Designing a minibinder for a Nocardioides McjB-domain protein

An aspartate in a proline-rich loop is the landmark of this site, which also spans strands and short helical stretches. The target is a microcin J25-processing protein McjB C-terminal domain-containing protein from Nocardioides, possibly just one domain of it. All structures and binding effects here come from computation, and none has been measured.

Target sequence: MSEPSAWSTTTRRLRVLEAIALLLLARGLRKWVAMRRWASLLGENGPPAAPMALEPLAGREAVVARAVASGARRTSANCLEQAVAASLMLRRRGTRAVVVIGLDPARPDAIPHAWLVGASGSVVTGADEMPGFRPVNQFGTLE

Starting binder: DRRRSLAERFSAVKYFVDKAGEKAKSADLSDDDKRKWRKRYWEWLIQIIEVILDQSDSPRFPEAFKQASKDPSGDLKAVEDLLDELIKLAAA

Co-folded model of the target and the binder:
């Protein structure tokens, strides 16, 4: 119904600053802390079960996806950093998300890919490269 | 059910490693390019394997990992051997 025009330019800039801060935090964790240790920030470690819908995002998921995309351009953040930052932003807004790790055997020179699935079942970050990757693990639950 | 899921995920990782190994052997890659592949795959794959192992409820999986990961070279063969052992344990 209502447009997101109720959001000020200041609010939008604060969300990008939040995304940048969390992207840099994720980078620090990725570089200095083993994945199994910082993964508790993402939620329960488990086998992949999340859906991979490519439907348009709405609401909080769309806001976070846009902020993280903007922050990632400014920080050259990789897919894991983006998934982690977006997951934390959604958690701060009271919604669940799942970080999925995948491998693509058709592209054996590609590094692993990480994407974020929101409570809607739609992919919030990492959708562009997700097709072709086979999920092997996830962090968090949508329950 | 859990063991079957572990076996399937380790097999997916193994298939990926096998395809990466085929590419590394099939091309006239420089020694430097081969080292970049080994370093990248070792660092990432070991962490992915550790995360999957964290869901294991058997002490045999961590022990097999410790033994196989002692190879300091980060060689793809070491990762292949590790994955073969983990698949066997998951299927048992």
């Amino acid at each position: 119904m209502s447009e997101p025009s109720a959001w000020s330019t200041t609010t939008r800039r604060l969300r990008v600053l939040e995304a940048i801060a969390l992207l840099l935090l994720a980078r620090g964790l990725r570089k200095w802390v083993a994945m199994r240790r910082w993964a508790s920030l993402l939620g329960e470690n488990g086998p992949p079960a999340a859906p991979m819908a490519l439907e348009p995002l709405a609401g909080r998921e769309a806001v976070v996806a846009r902020a993280v995309a903007s922050g990632a351009r400014r920080t050259s953040a990789n897919c894991l950093e983006q998934a982690v930052a977006a997951s934390l932003m959604l958690r701060r807004r009271g919604t669940r998300a799942v970080v999925v790790i995948g491998l693509d055997p058709a592209r054996p020179d590609a590094i692993p890919h990480a994407w974020l699935v929101g409570a809607s079942g739609s992919v919030v970050t990492g959708a562009d490269e997700m097709p072709g990757f086979r999920p092997v693990n996830q962090f968090g639950t949508l329950e | 059910d859990r063991r079957r899921s572990l076996a399937e995920r380790f097999s997916a990782v193994k298939y990926f490693v096998d395809k990466a190994g085929e590419k590394a052997k099939s091309a006239d890659l420089s020694d430097d390019d081969k080292r970049k592949w080994r370093k990248r795959y070792w660092e990432w794959l070991i962490q992915i394997i550790e995360v999957i192992l964290d869901q294991s409820d058997s002490p045999r999986f961590p022990e097999a990992f410790k033994q196989a990961s002692k190879d300091p070279s980060g060689d793809l063969k070491a990762v292949e051997d590790l994955l073969d052992e983990l698949i066997k344990l998951a299927a048992a």

The 92-residue binder meets the target with helices 1 and 2. Each variant makes swaps in the current lead, initially the starting binder, and is compared with it.

1. Problem: What follows from R to E at position 9 in helix 1 and Q to H at position 55 in helix 2? Solution: The calculation strongly disfavors this variant and finds no reliable pose. Binder R9 had hydrogen-bonded to the target's G46 backbone and lain against its P47, P48 and V136, while binder Q55 touched target N45. Glutamate cannot donate that hydrogen bond, which may contribute.

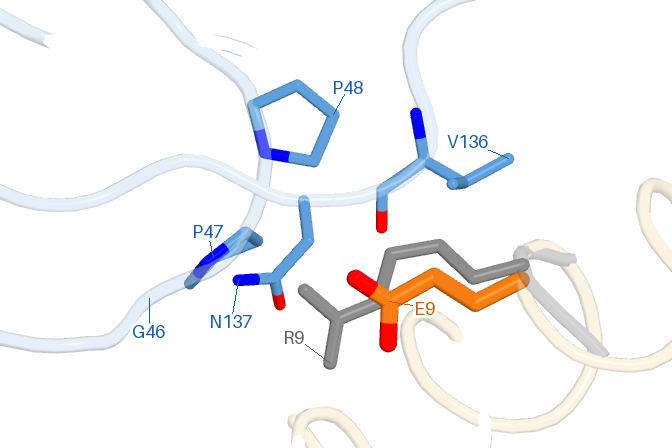
R to E at position 9, overlaid on the lead's pose near target G46, P47 and V136, with the old side chain gray, the new orange and target residues blue. These views use one predicted model apiece and draw its polar contacts as dashes; the text goes by what most predictions agree on, which may be fewer bonds.

2. Problem: How does the binder fare with K to A at position 19 in helix 1 and Q to L at position 55? Solution: It is far less likely to bind, by the model, and its placement is uncertain. Alanine shortens a side chain that reached target P108, and leucine puts a hydrocarbon beside polar target N45. Either could be costly.

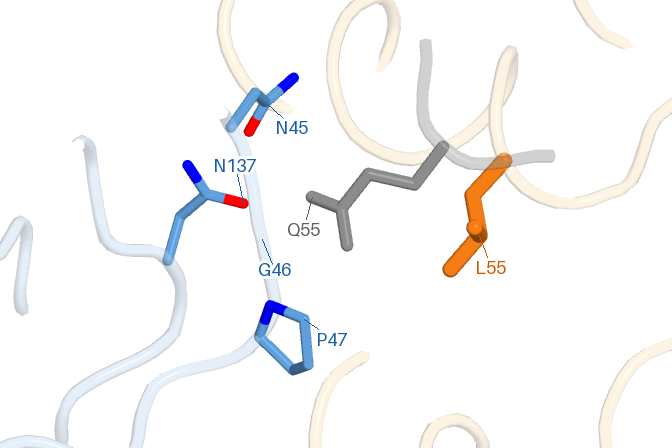
Q to L at position 55, overlaid on the lead's pose near target N45 and N137.

3. Problem: What about E to F at position 8 in helix 1 and E to I at position 50 in helix 2? Solution: These swaps are predicted to be highly deleterious, leaving no dependable pose. The glutamates only grazed target R134 and R36, respectively, so direct contacts explain little. Losing negative charge near these arginines may matter.

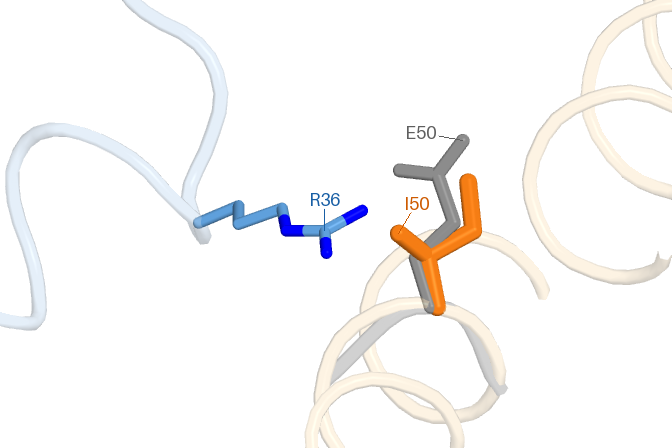
E to I at position 50, with target R36.

4. Problem: What is the effect of Y to E at position 15 and F to Y at position 16, both in helix 1? Solution: The calculation favors this variant, which becomes the current lead. Binder E15 still touches target P105 and adds a salt bridge to target R134. Binder Y16 keeps the ring's contacts with target L103, D104 and P108, and can now use a hydroxyl to hydrogen-bond to the target's A110 backbone. Elsewhere, binder R9 gains a bond to the target's V136 backbone, binder K19 reaches target P105, and binder W44 meets target M35. Both swaps plausibly add polar pairing without sacrificing packing.

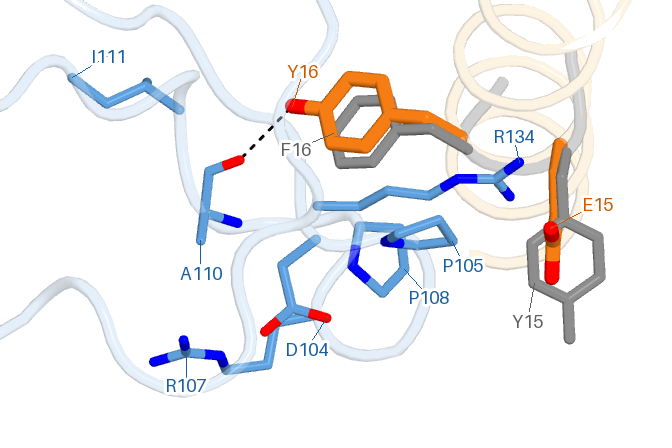
Y to E at position 15 and F to Y at position 16, with target P105, P108, A110 and R134.

5. Problem: What happens with Y to L at position 16 and Y to I at position 41 in helix 2? Solution: The pair is predicted to destabilize the complex greatly. Binder L16 touches target L103 and P105 but loses D104, P108 and the A110 hydrogen bond. Binder Y41 had bonded to the target's D109 backbone and rested against D109 and I111, whereas isoleucine only brushes target P108. These shorter, nonpolar side chains seem unable to hold the loop.

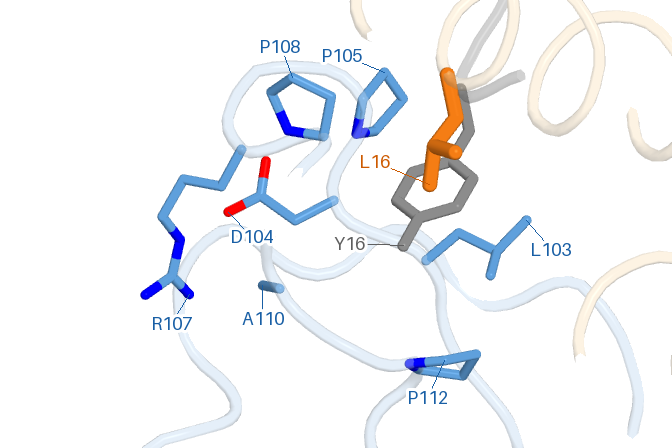
Y to L at position 16, with target L103, P105, P108 and A110.

6. Problem: How do K to A at position 19 and V to N at position 51 in helix 2 compare with the current lead? Solution: The calculation disfavors them. Binder A19 keeps target P108 but loses P105. Binder N51 retains its backbone bond to target N45 and its contact with F139, but trades target M35 and R36 for N137. Binder W44 and Q47 also lose target M35, suggesting that a polar amide suits this partly greasy patch less well than valine.

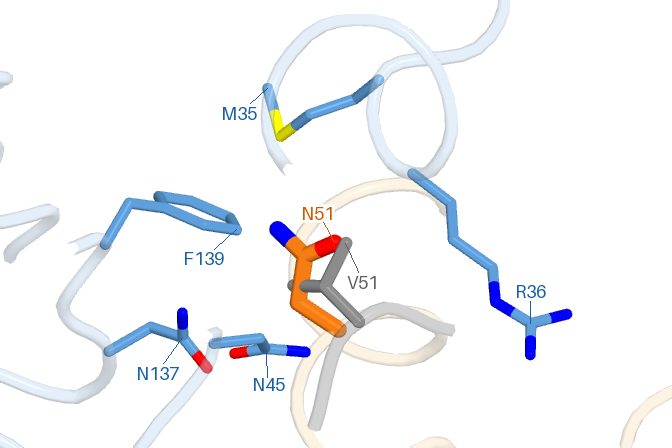
V to N at position 51, with target M35, R36, N137 and F139.

7. Problem: What comes of K to E at position 19 and D to N at position 54 in helix 2? Solution: A large deleterious effect is predicted. Binder K19 had lain along target P105 and P108, but glutamate scarcely reaches P105 and brings negative charge toward an already acidic loop. Neutral binder N54 gives up aspartate's salt bridge to target R36. Both changes could weaken the charge match.

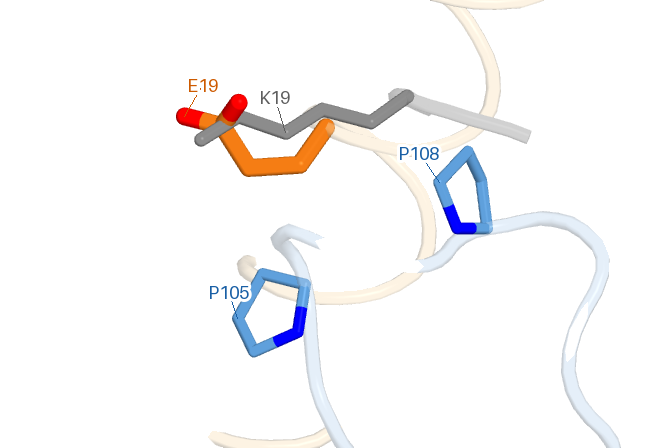
K to E at position 19, with target P105 and P108.

8. Problem: What do R to L at position 9 and Q to N at position 55 do? Solution: By the model, binding becomes much less likely. Binder L9 still touches target P47 and V136, but loses P48 and arginine's hydrogen bonds to the V136 backbone and N137. Binder Q55 had bonded to target N45 and N137, and the shorter asparagine keeps only the N137 bond. A new contact between binder I52 and target V136 apparently cannot compensate.

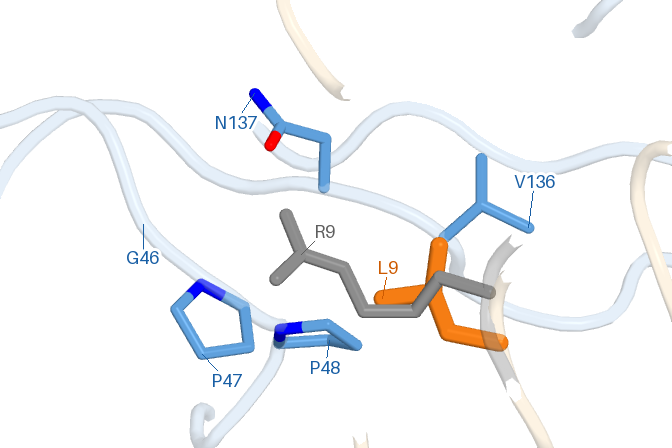
R to L at position 9, with target P47, P48, V136 and N137.

9. Problem: How does the model treat Y to I at position 41 and I to R at position 52 in helix 2? Solution: The variant is heavily disfavored by the calculation, with no trustworthy pose. Isoleucine cannot replace the tyrosine side chain's hydrogen bonding at the target's D109 backbone. Arginine may also crowd the spot where binder I52 sat against target N137, though its share is unknown.

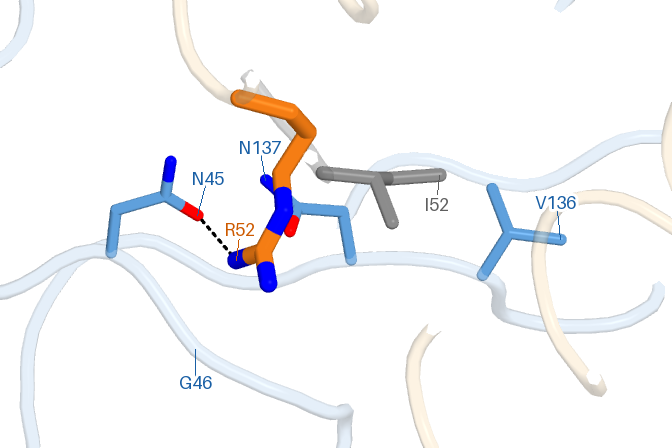
I to R at position 52, with target V136 and N137.

10. Problem: What results from R to H at position 9 and Q to N at position 55? Solution: The swaps are predicted to destabilize the complex severely, and the binder cannot be placed reliably. Histidine can hydrogen-bond, but probably lacks arginine's reach toward target V136 and N137. Asparagine also shortens the neighboring link to target N45.

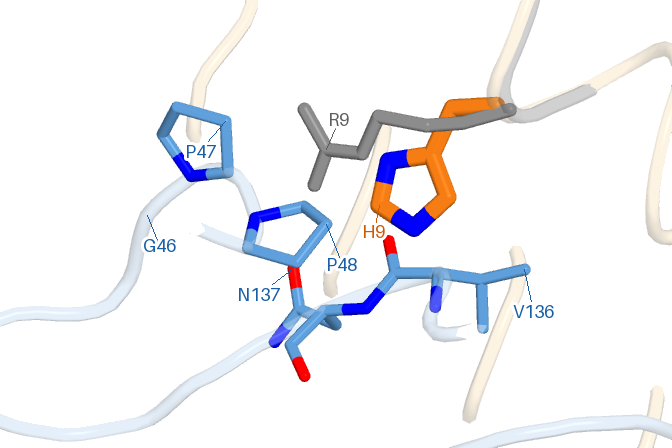
R to H at position 9, overlaid on the lead's pose near target V136 and N137.

11. Problem: What about R to W at position 9 and Y to I at position 41? Solution: This binder is far less likely to bind, by the model, and its pose is unresolved. Tryptophan offers a broad face to target P47 and P48, but its rigid ring is unlikely to reproduce arginine's hydrogen bonds. Removing binder Y41 from target D109 could also account for the result.

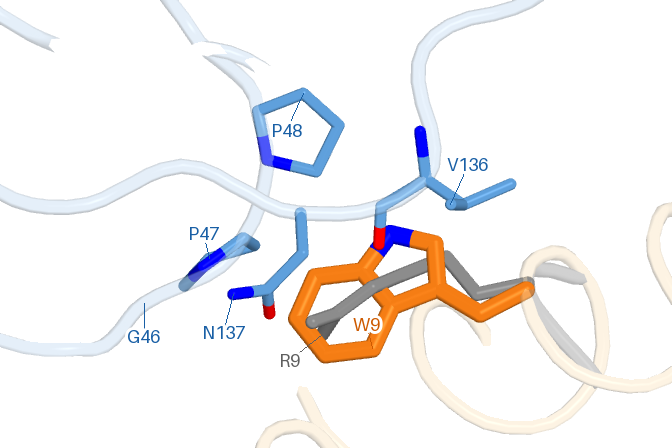
R to W at position 9, overlaid on the lead's pose near target P47, P48 and V136.

12. Problem: What is the effect of Y to F at position 16 and Q to R at position 55? Solution: The combination is predicted to be deleterious. Binder F16 preserves the contacts with target L103, D104 and P108 but has no hydroxyl for the A110 backbone. Binder R55 touches target N45 without glutamine's bonds to N45 and N137. Lost hydrogen bonding is a plausible cause at both positions.

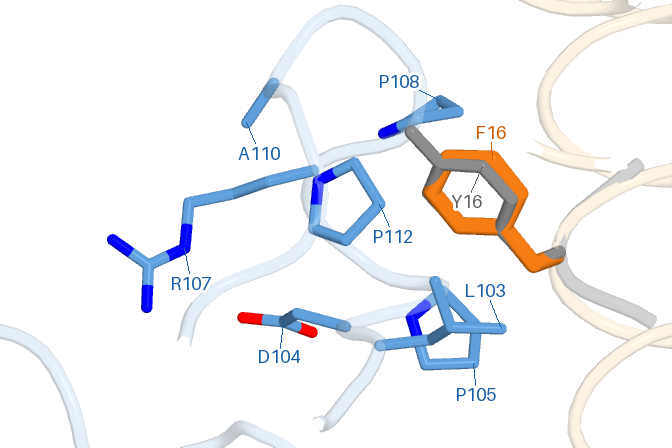
Y to F at position 16, with target L103, D104, P108 and A110.

13. Problem: How do E to D at position 15 and Q to H at position 55 fare? Solution: They are predicted to destabilize the complex. Binder D15 keeps the salt bridge to target R134 but, being shorter, leaves target P105. Binder H55 bonds to the target's N45 backbone and loses G46 and N137. Each keeps only part of its predecessor's role, which may explain the decline.

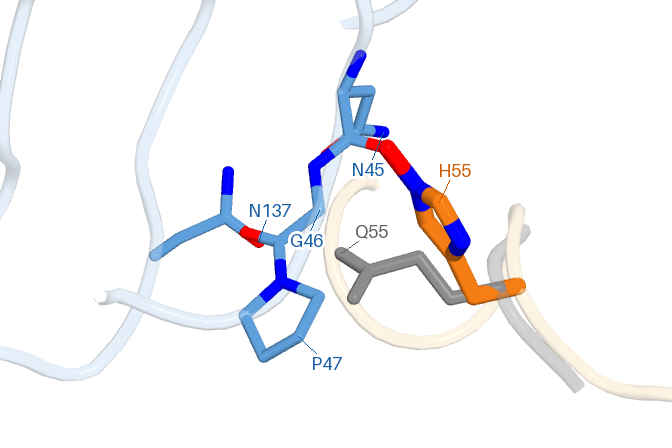
Q to H at position 55, with target N45, G46 and N137.

14. Problem: What follows from E to I at position 50 and D to N at position 54? Solution: The calculation strongly disfavors the pair and yields no convincing pose. Binder E50 had rested against target R36, and binder D54 had formed a salt bridge with it. Removing both acids probably leaves that arginine without a charge partner.

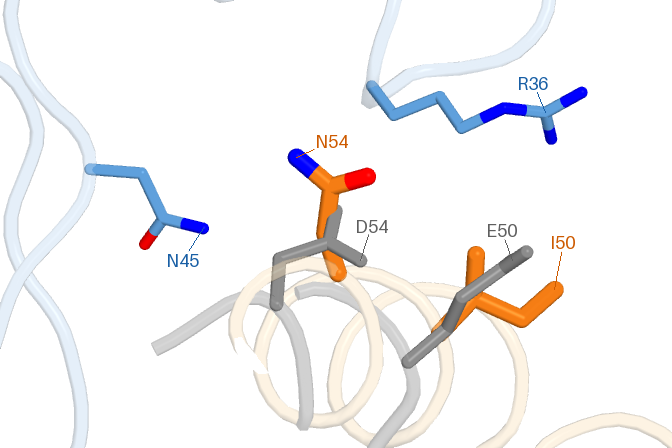
E to I at position 50 and D to N at position 54, with target R36 and N45.

15. Problem: What happens with Y to R at position 41 and L to I at position 45, both in helix 2? Solution: This variant is predicted to be beneficial and becomes the current lead. Binder R41 keeps tyrosine's contacts with target D109 and I111 and its bond to the D109 backbone, then adds a bond to the P108 backbone. A long, positive hydrogen-bond donor plausibly suits this acidic loop. Binder I45 skims target L103, as leucine did, and now P112 too. Neither swap is tested alone, so the credit cannot be divided.

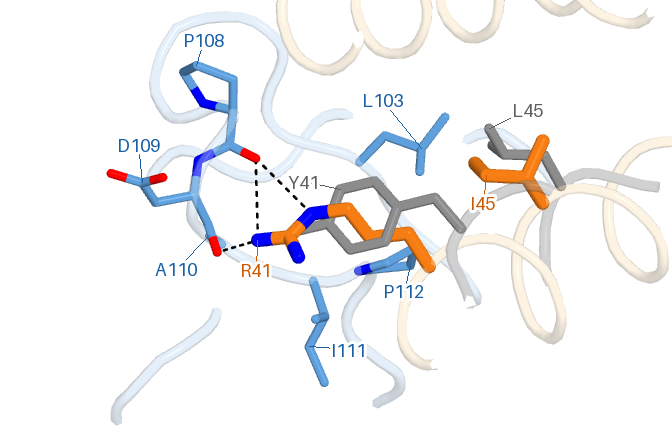
Y to R at position 41 and L to I at position 45, with target L103, P108, D109, I111 and P112.

16. Problem: What comes of K to R at position 23 in helix 1 and V to Q at position 51? Solution: Binding is less likely, by the model. Binder R23 keeps lysine's salt bridge to target D109 and also touches P108. Binder Q51 retains target M35 and F139 and gains a further bond to N45, but loses R36. Binder E50 and D54 lose their hold on target R36 as well, which may outweigh the gains.

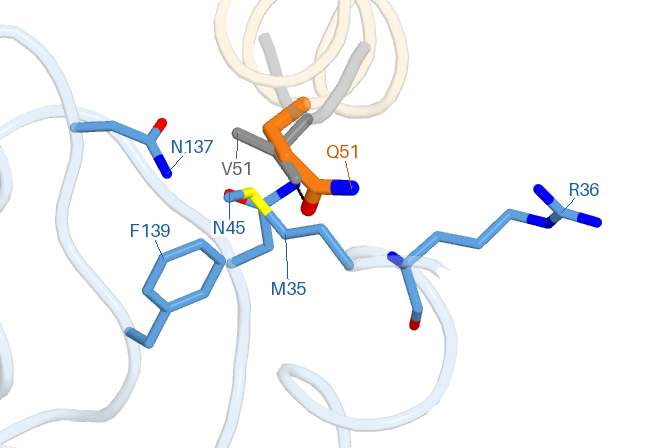
V to Q at position 51, with target M35, R36, N45 and F139.

The best design overall is variant 15, which the calculation greatly favors over the start. It carries Y to E at position 15, F to Y at position 16, Y to R at position 41 and L to I at position 45.

Final binder: DRRRSLAERFSAVKEYVDKAGEKAKSADLSDDDKRKWRKRRWEWIIQIIEVILDQSDSPRFPEAFKQASKDPSGDLKAVEDLLDELIKLAAA

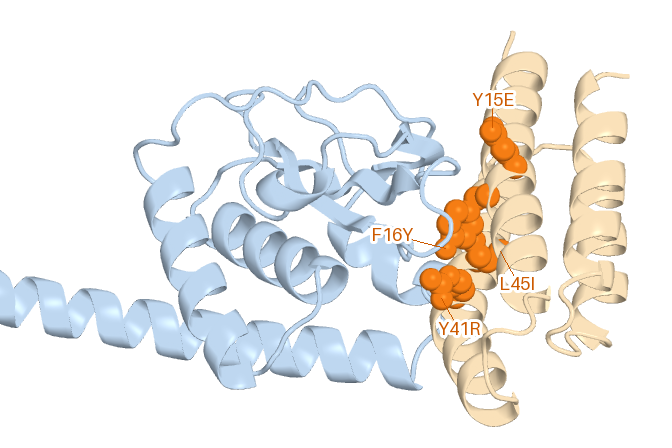
The whole final complex, with the target pale blue, the binder pale orange and side chains that differ from the start as orange spheres.

What does this target want? Because swaps come in pairs, individual preferences are inferred. The predictions favor side chains that combine packing with hydrogen bonds, often to the target's backbone. Along the target's loop from D104 to P112, that means binder Y16 and R41, supported by K19 against the prolines and a positive residue at position 23. Near target N45, V136 and N137, it means a long arginine at binder position 9 and glutamine at 55. The target's arginines call for acids: binder E15 for R134, and binder E50 and D54 for R36. Binder W44 and I48, never varied, cover target I101 and P112, while compact binder V51 fits among target M35, R36 and F139.

The predictions argue against replacing binder R9 or Q55, putting aliphatic residues at positions 16 or 41, shortening or reversing the charge of K19, neutralizing the acids that face target R36, or placing an amide at position 51.